# Engineering a nanobody against a DUF3297 family protein

The starting design was a 124-residue nanobody (VHH) that could not be placed reliably on its target, a DUF3297 family protein from Sphingomonadaceae.

Starting nanobody: QVQLVESGGGLVQAGDSLRVSCAGSGFGSNFRTVGWFRQAPGKEREFVASIALLAGTYYADSVRGRFTISRDNAESMMYLQMNSLKPEDTAVYYCAATTASYVDPYDPDDYDYWGQGTQVTVSS

Target: MADKKPLPDRLSLDPRSPHFDNEVLQHGVGIRFNGKEKINVEEYCISEGWIRMAVGKSRDRHGNPMTIKMNGAVEPFYEGDEKGPGEDAEA

Backbone model:
Amino acid sequence: MADKKPLPDRLSLDPRSPHFDNEVLQHGVGIRFNGKEKINVEEYCISEGWIRMAVGKSRDRHGNPMTIKMNGAVEPFYEGDEKGPGEDAEA
Amino acid sequence: QVQLVESGGGLVQAGDSLRVSCAGSGFGSNFRTVGWFRQAPGKEREFVASIALLAGTYYADSVRGRFTISRDNAESMMYLQMNSLKPEDTAVYYCAATTASYVDPYDPDDYDYWGQGTQVTVSS
């Protein structure tokens, strides 16, 4: 198994962000927010407890996606390590 | 240049498994969402499965539990493992991708890049 570094406290898809980390993103990262998987996430922060989501196809005048910030419990995971709502059904 | 190339299609019998692959020079941080669509003769292209960089996976109800999508961004590969194949799964399977921040995973118009397709034929 390839070793993956621990998922960071904060991660952004924006290559200009100091929180962008292509090495982490190469492995595929899912987000559980308040116990549910979310799509269209642009950035998360575990310690501050939020995600930033794209809210449609609109972009601002600088070409950045239009987003909203939602506060809640954030649990990122590597897609290859686990899937689903968090109940382990180990037989 | 962005190129998506499918492989792994073929002729199998009902109940068999088959794995199709998609190679592409953008599966890292450039493609935020990648997926599989299929098109049977005389039918519209339909969604099969998708996987995003920062979000989980989605499956069409007709394949849930039988098909598994995965991606290996380091190797620029996406895979679709198809188990318990049925004649109704016969179609050309297309790899698709987008760099867009917002995607309706079910809508083929939201995907910007497409492969040429690989034929999967399931005989009864």
């Amino acid at each position: 198994m390839a070793d993956k570094k621990p998922l960071p406290d904060r991660l952004s898809l924006d290559p200009r962000s100091p929180h962008f980390d292509n090495e982490v993103l190469q492995h595929g990262v899912g987000i559980r927010f308040n116990g549910k998987e979310k799509i269209n996430v642009e950035e998360y922060c575990i310690s501050e407890g939020w995600i930033r989501m794209a809210v449609g196809k609109s972009r601002d005048r600088h070409g950045n996606p239009m987003t909203i910030k939602m506060n809640g419990a954030v649990e990122p995971f590597y897609e290859g390590d686990e899937k689903g709502p968090g109940e382990d059904a180990e037989a | 240049q962005v190129q998506l190339v499918e492989s792994g299609g073929g002729l199998v019998q009902a109940g068999d498994s088959l794995r199709v692959s998609c190679a592409g020079s953008g599966f890292g941080s450039n493609f935020r969402t990648v997926g599989w669509f299929r098109q049977a003769p005389g039918k519209e292209r339909e969604f099969v499965a998708s996987i995003a960089l920062l979000a989980g996976t989605y499956y069409a109800d007709s394949v849930r539990g039988r098909f598994t999508i995965s991606r290996d961004n380091a190797e620029s590969m996406m895979y679709l493992q198809m188990n318990s194949l049925k004649p109704e799964d016969t179609a050309v399977y297309y790899c698709a991708a987008t760099t867009a921040s917002y995607v309706d995973p079910y809508d083929p118009d939201d995907y910007d890049y497409w492969g040429q397709g690989t034929q999967v034929t399931v005989s009864s």

Every structure and effect described here was computed, and none was confirmed by experiment. Each candidate was made from the best design so far, called the parent, and compared with it. Replacements are always in the nanobody, whose variable loops are CDR1, CDR2 and CDR3. Residues are numbered sequentially along each chain, not by an antibody scheme.

1. Ala55Pro/Asp110Thr ranked worse than the starting design. Proline stiffened the CDR2 backbone and removed an amide hydrogen, while threonine took a negative charge out of CDR3. Neither design had a dependable position on the target, so no contact could explain the decline.

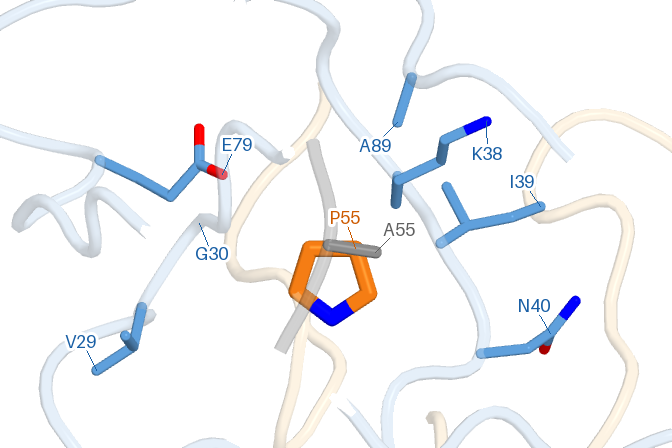
Ala55Pro near target Val29, Ile39 and Asn40, with the old side chain gray, the new one orange and target residues blue. Only one of the repeated predictions is pictured each time, with dashes for its possible hydrogen bonds; the text counts only contacts that most of the models share.

2. Leu54Ile/Asp110Trp was disfavored by the calculation. It moved a side-chain branch closer to the CDR2 backbone and exchanged a CDR3 carboxylate for a large aromatic ring. The binding geometry remained uncertain, and the starting design stayed the parent.

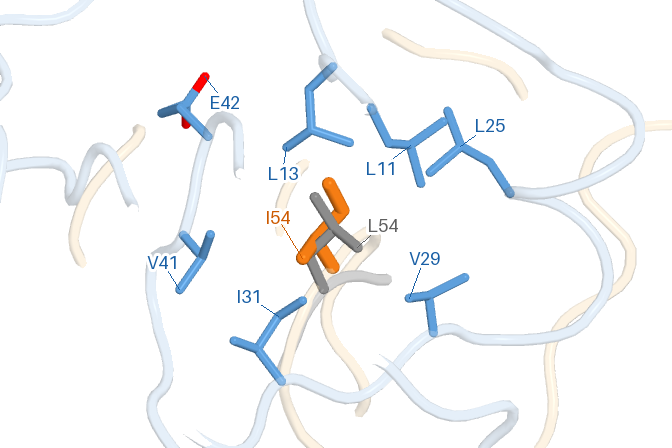
Leu54Ile among target Leu11, Leu13, Val29, Ile31 and Val41.

3. Ala55Ser/Ser101His was predicted to improve binding and became the parent. The nanobody now had a defined placement. In CDR2, Ser55 lay against target Ile39 and hydrogen-bonded to the backbone of target Asn40 and Val41. In CDR3, His101 hydrogen-bonded to target Glu42 and Arg59 and rested on target Pro65. Serine supplies a hydroxyl that alanine lacks, and histidine reaches farther than serine, so either or both may have helped.

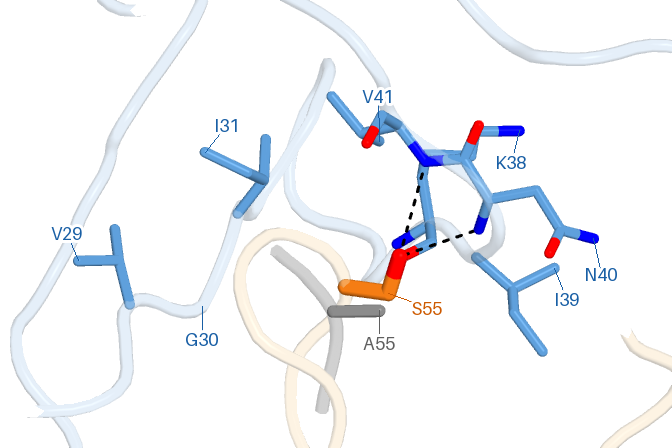
Ala55Ser beside target Ile39, Asn40 and Val41.

4. With Ser55Asp/His101Ile, predicted affinity fell sharply, and the complex was no longer well defined. Aspartate brought a charge to where Ser55 had bonded to the target backbone, and the isoleucine side chain could not reproduce the hydrogen bonds from His101 to target Glu42 and Arg59. Both were plausible causes.

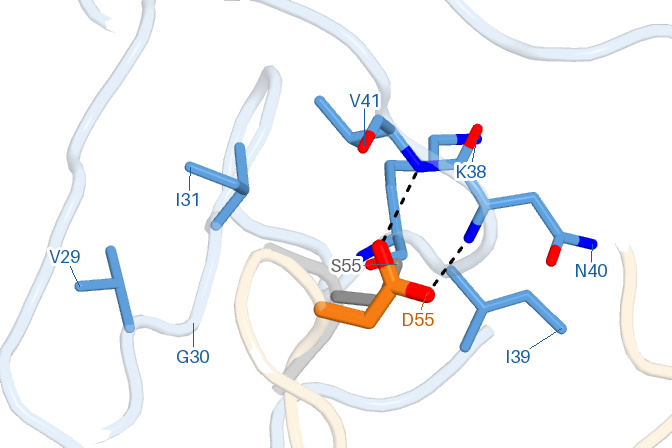
Ser55Asp with target Val29, Ile31, Asn40 and Val41.

5. Ile51Pro/Leu54Tyr, both in CDR2, ranked far worse and yielded no reliable arrangement. In the parent, Ile51 touched target Glu79, and Leu54 nestled among target Leu13, Val29, Ile31, Val41 and Tyr44. Tyrosine may have been too large and polar for this hydrophobic pocket, although proline could also have distorted the base of the loop.

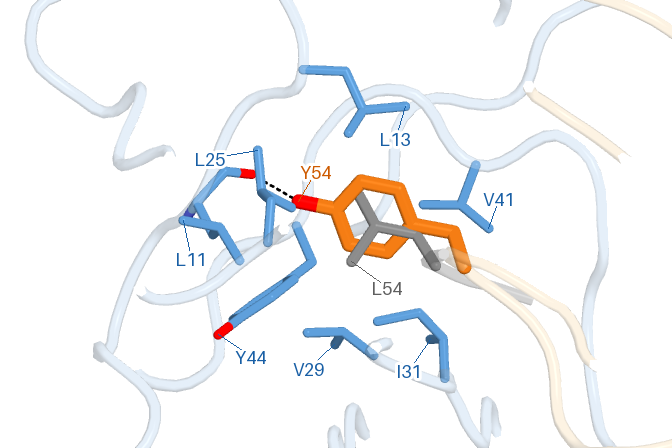
Leu54Tyr among target Leu13, Val29, Ile31, Val41 and Tyr44.

6. Leu53Gln/Tyr102Arg was predicted to impair binding, and its placement was uncertain. Leu53 in CDR2 had shared a backbone hydrogen bond with target Val29, while Tyr102 in CDR3 had covered target Asn40 and the target segment from Ala54 to Lys57. A flexible, positive arginine may be a poor substitute for a flat ring there, particularly beside a lysine.

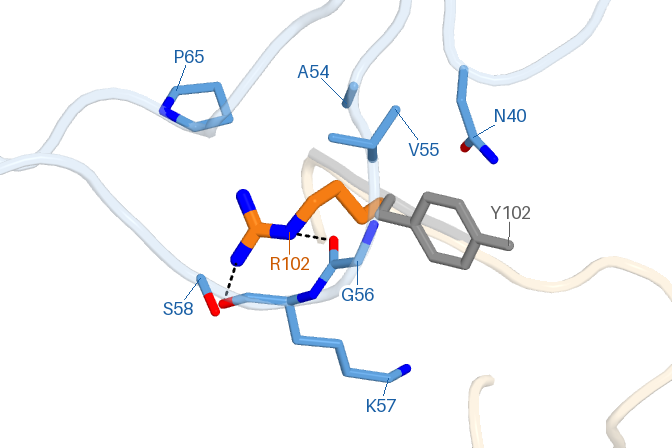
Tyr102Arg beside target Asn40, Ala54, Val55, Gly56 and Lys57.

7. Leu53Phe/Gly56Arg ranked worse, with no trustworthy fit to the target. Both replacements enlarged CDR2 near its backbone bond to target Val29. The nanobody's Gly56 had only grazed the target, around Val29 to Ile31, Glu37, Lys38 and Glu79, and there may have been little room for a long side chain.

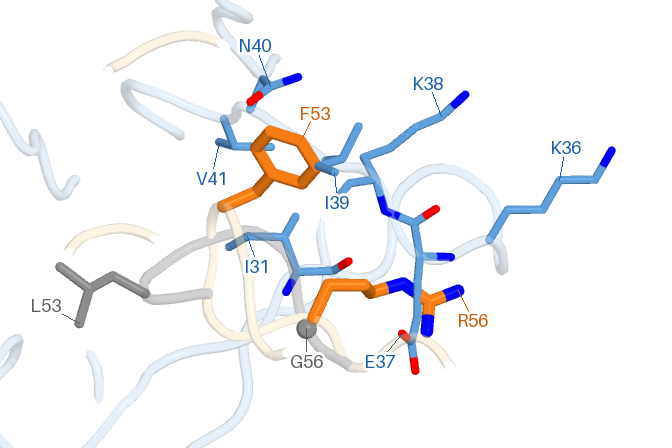
Gly56Arg and Leu53Phe laid onto the parent's pose, near target Ile31, Glu37, Lys38 and Ile39.

8. Gly56Tyr/His101Lys was strongly disfavored and could not be positioned with confidence. Tyrosine added bulk at the CDR2 glycine. Lysine might in principle pair with target Glu42, but it lacked the ring of His101 and would bring a positive charge near target Arg59. The two effects could not be separated.

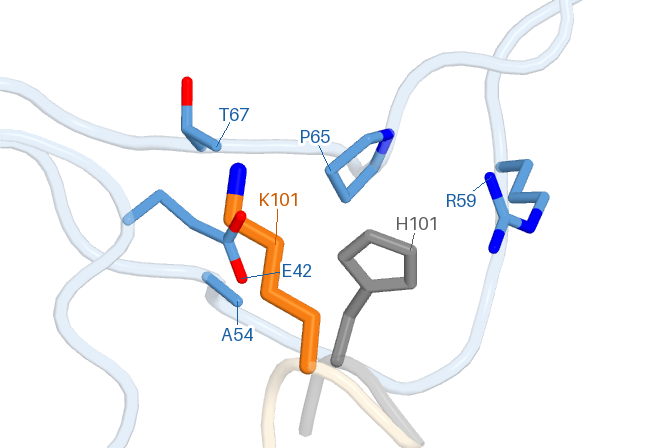
His101Lys laid onto the parent's pose, near target Glu42, Arg59 and Pro65.

9. Arg32Ser/Gly56Leu caused a large fall in predicted affinity and left the geometry unresolved. Arg32 in CDR1 had leaned on target Leu13 and formed a salt bridge with target Glu42, which serine cannot do. Every candidate replacing the nanobody's Gly56 had ranked lower, suggesting a need for its small size or flexibility, but each also carried a second replacement.

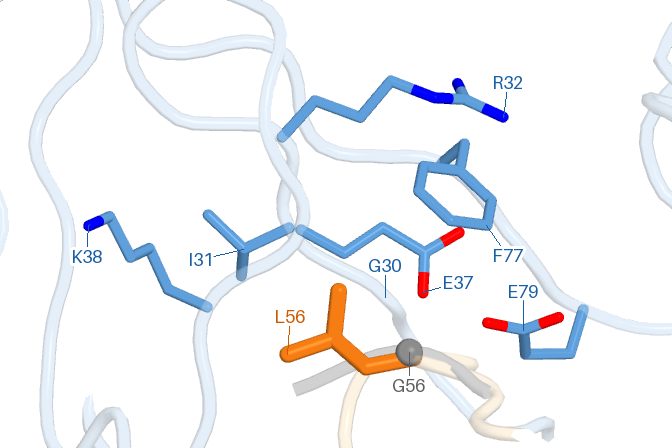
Gly56Leu laid onto the parent's pose, near target Gly30, Ile31, Glu37 and Glu79.

10. Leu53Ser/Tyr58Phe ranked better and was carried forward. In CDR2, Phe58 stayed against target Ile39 but lost the tyrosine's hydrogen bonds to the backbone of target Lys38 and Ile39. Ser53 touched target Leu13 instead of bonding to target Val29. The whole nanobody shifted: its Leu54 traded target Ile31 for Leu11, and its Gly28 and Gly56 backbones bonded to target Asn22 and Val29, respectively. The gain may have come from this repositioning.

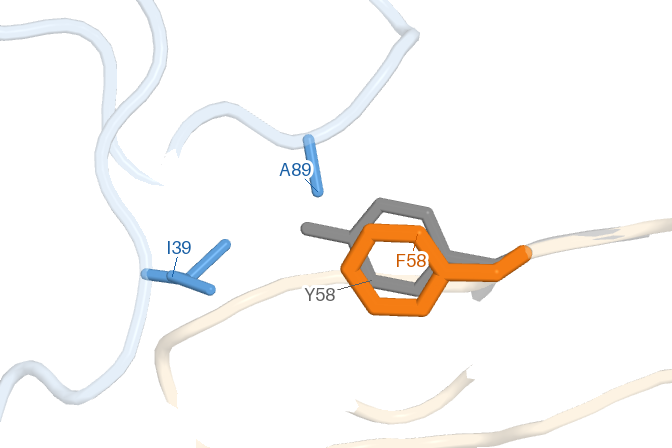
Tyr58Phe near target Ile39 and Ala89, with the old binder laid onto the new pose.

11. Ala52Phe was favored by the calculation and gave the next parent. This CDR2 alanine had only brushed target Val29, whereas phenylalanine lay against target Ile39 and Asn40. The nanobody shifted again, exchanging some backbone hydrogen bonds for new ones from Leu54 to target Val29 and from Ser55 to target Ile31. Here the gain belonged to one replacement, probably because the ring covered surface that a methyl group could not reach.

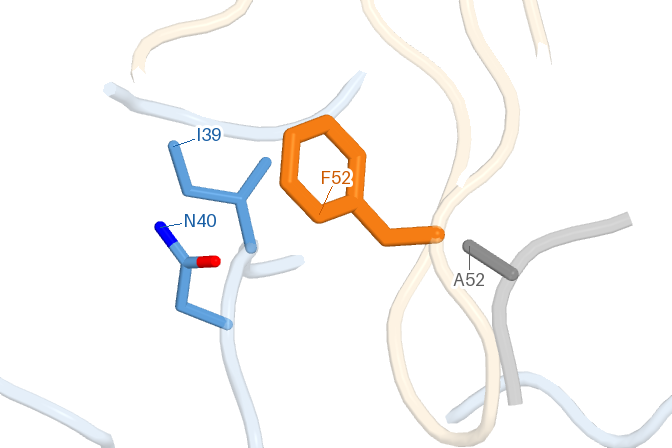
Ala52Phe beside target Ile39 and Asn40.

12. Phe58Trp/Pro105His lowered predicted affinity. Phe58 had by now settled against target Ala89 and Ala91, but tryptophan lay on target Lys38 and Ile39, and the neighboring nanobody Thr57 lost its bonds to target Glu87 and Ala89. In CDR3, histidine kept little of the contact between Pro105 and target Ile39. A new bond from Ser55 to the target Lys38 backbone apparently did not compensate.

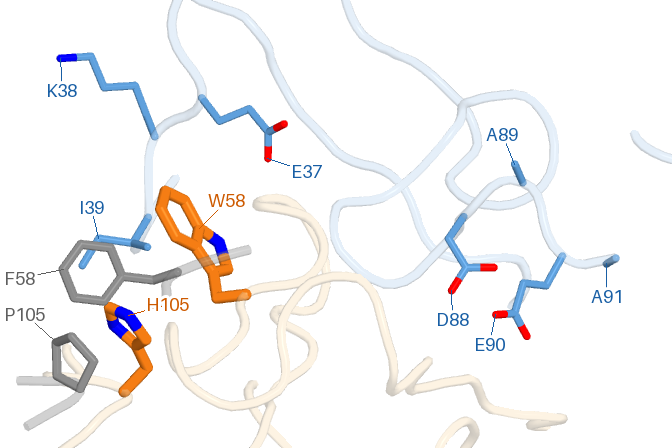
Phe58Trp and Pro105His with target Lys38, Ile39, Ala89 and Ala91.

13. With Ser29Phe/Ser53Leu, predicted affinity rose, and both replacements were kept. Ser53 had touched only target Leu13, while the restored leucine also reached target Leu25 and regained its backbone bond to target Val29. Nanobody Leu54 returned to target Ile31. In CDR1, Ser29 had skimmed target Asn22, and Phe29 found no consistent partner. Leucine therefore seemed the likelier contributor, though it was not tested alone. Since its earlier removal had also accompanied a gain, its value may depend on neighbors such as Phe52.

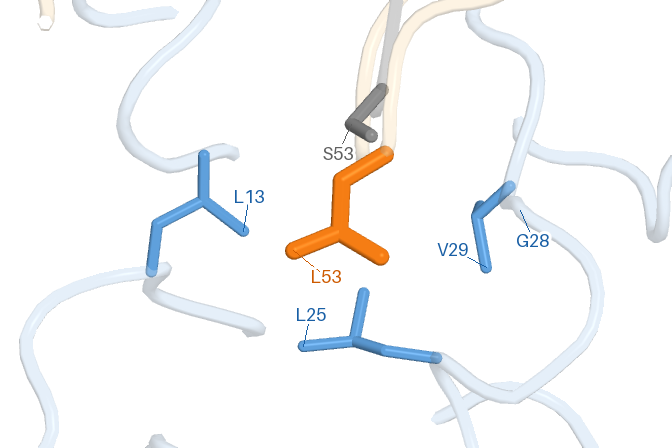
Ser53Leu beside target Leu13, Leu25, Gly28 and Val29.

14. Asn30Ser/Asp109Glu left the ranking essentially unchanged, and the parent was retained. Both asparagine and serine at CDR1 position 30 made only glancing contact with target Asn22, and neither acid at CDR3 position 109 engaged the target steadily. Such mild changes at the periphery presumably had little to disturb.

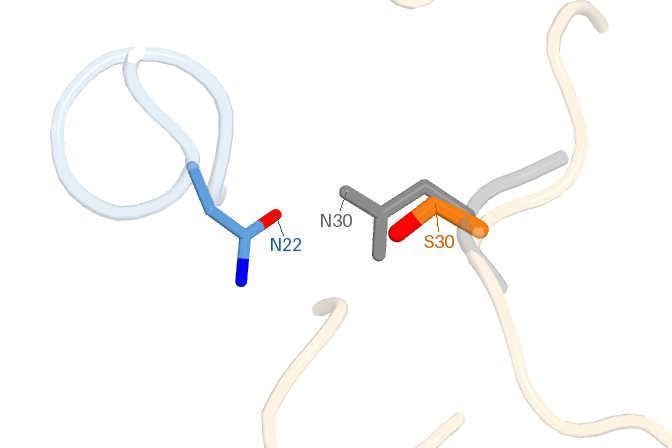
Asn30Ser near target Asn22.

15. Ser55Ala/Tyr102His was predicted to impair binding severely. Alanine preserved the backbone bond to target Val29 and the contact with target Ile39, but lost the hydrogen bonds to target Ile31, Asn40 and Val41. The smaller ring of His102 no longer reached target Lys57. Contacts with target Leu25 and His27 also disappeared. The result was consistent with a role for the serine hydroxyl, the tyrosine ring or both.

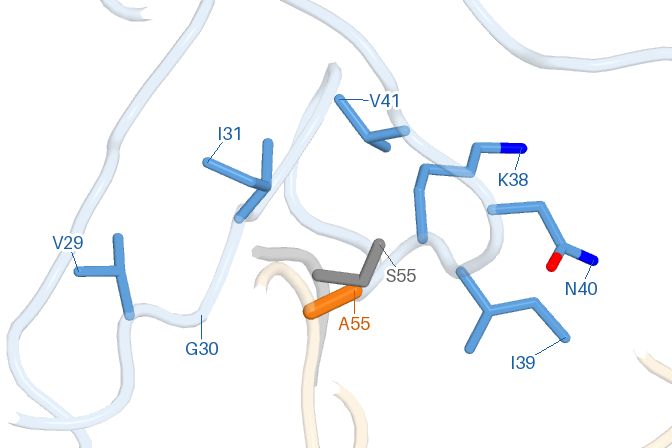
Ser55Ala with target Val29, Ile31, Ile39, Asn40 and Val41.

16. Leu53Phe/Tyr102Gln ranked far below the parent and had no dependable binding geometry. Phenylalanine may have fitted poorly where leucine met target Leu13 and Leu25, and glutamine offered no aromatic face to the target segment from Ala54 to Lys57. Either could have accounted for the loss.

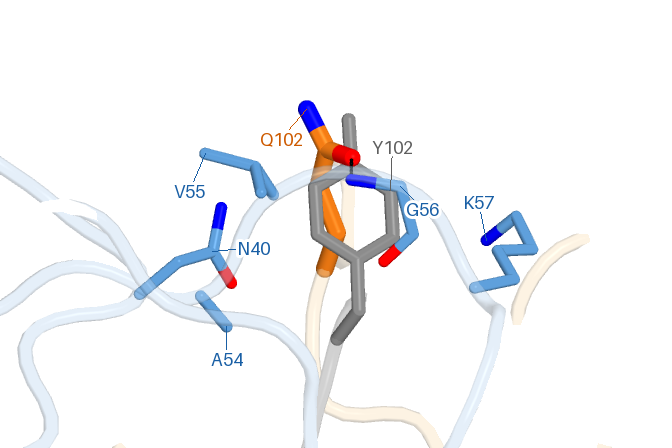
Tyr102Gln beside target Asn40 and Ala54 through Lys57.

17. For Arg32Gly/His101Ser, predicted affinity dropped steeply. Glycine gave up both the contact with target Leu13 and the salt bridge to target Glu42. Ser101 still touched target Pro65 but no longer hydrogen-bonded to that same glutamate, and contacts with target His27 and Glu79 were lost elsewhere. Depriving target Glu42 of both partners was a likely cause.

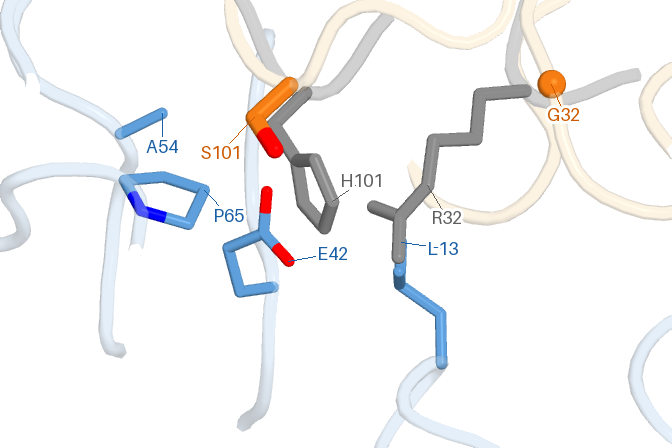
Arg32Gly and His101Ser with target Leu13, Glu42, Ala54 and Pro65.

The best design overall was candidate 13, which carried Ser29Phe/Ala52Phe/Ala55Ser/Tyr58Phe/Ser101His, with position 53 returned to its original leucine. It ranked far better than the starting design, and its interface was predicted with moderate confidence.

Final nanobody: QVQLVESGGGLVQAGDSLRVSCAGSGFGFNFRTVGWFRQAPGKEREFVASIFLLSGTFYADSVRGRFTISRDNAESMMYLQMNSLKPEDTAVYYCAATTAHYVDPYDPDDYDYWGQGTQVTVSS

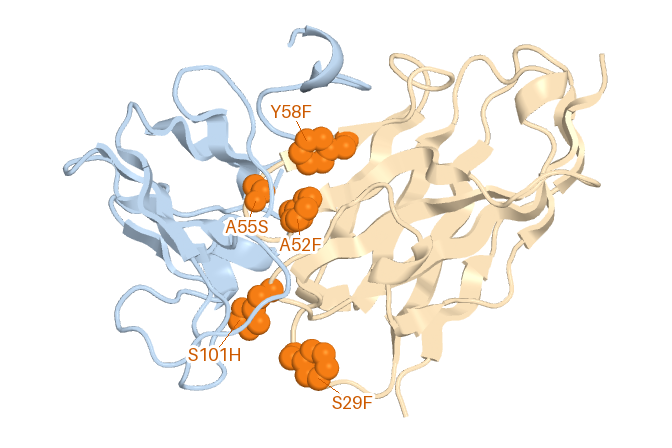
The whole final complex, with the target pale blue, the nanobody pale orange and side chains that differ from the start as orange spheres.

Against this target, the predictions favored a CDR2 that combined hydrophobic contact with hydrogen bonds to the target backbone. Phe52 covered target Ile39 and Asn40 and was the only replacement whose benefit was isolated. Leu53 met target Leu13 and Leu25, and Leu54 occupied the pocket lined by target Leu13, Val29, Ile31, Val41 and Tyr44. Position 55 appeared to need a small hydroxyl-bearing residue for the backbone of target Asn40 and Val41, followed by glycine at 56. Phe58 and the CDR3 residue Pro105 added further contact with target Ile39.

Outside CDR2, the favored pattern placed Arg32 and His101 at target Glu42, offering it a positive charge and a hydrogen-bonding ring, and laid Tyr102 along target Ala54 to Lys57. The modelled interface also included salt bridges from nanobody Asp110 to target Lys57 and from framework Arg64 to target Asp88, along with framework contacts around target Gln26 and His27, although no framework position was varied.

The calculation disfavored candidates that removed the partners of target Glu42, replaced the nanobody's Leu54, Ser55, Gly56 or Tyr102, put proline into CDR2, or introduced phenylalanine at 53 or tryptophan at 58. All of these changes came in pairs, so each is a provisional warning. Taken together, the predictions favored aliphatic side chains at the target's hydrophobic pocket, small residues where the two backbones met, aromatic rings on the adjoining surfaces and polar partners for target Glu42.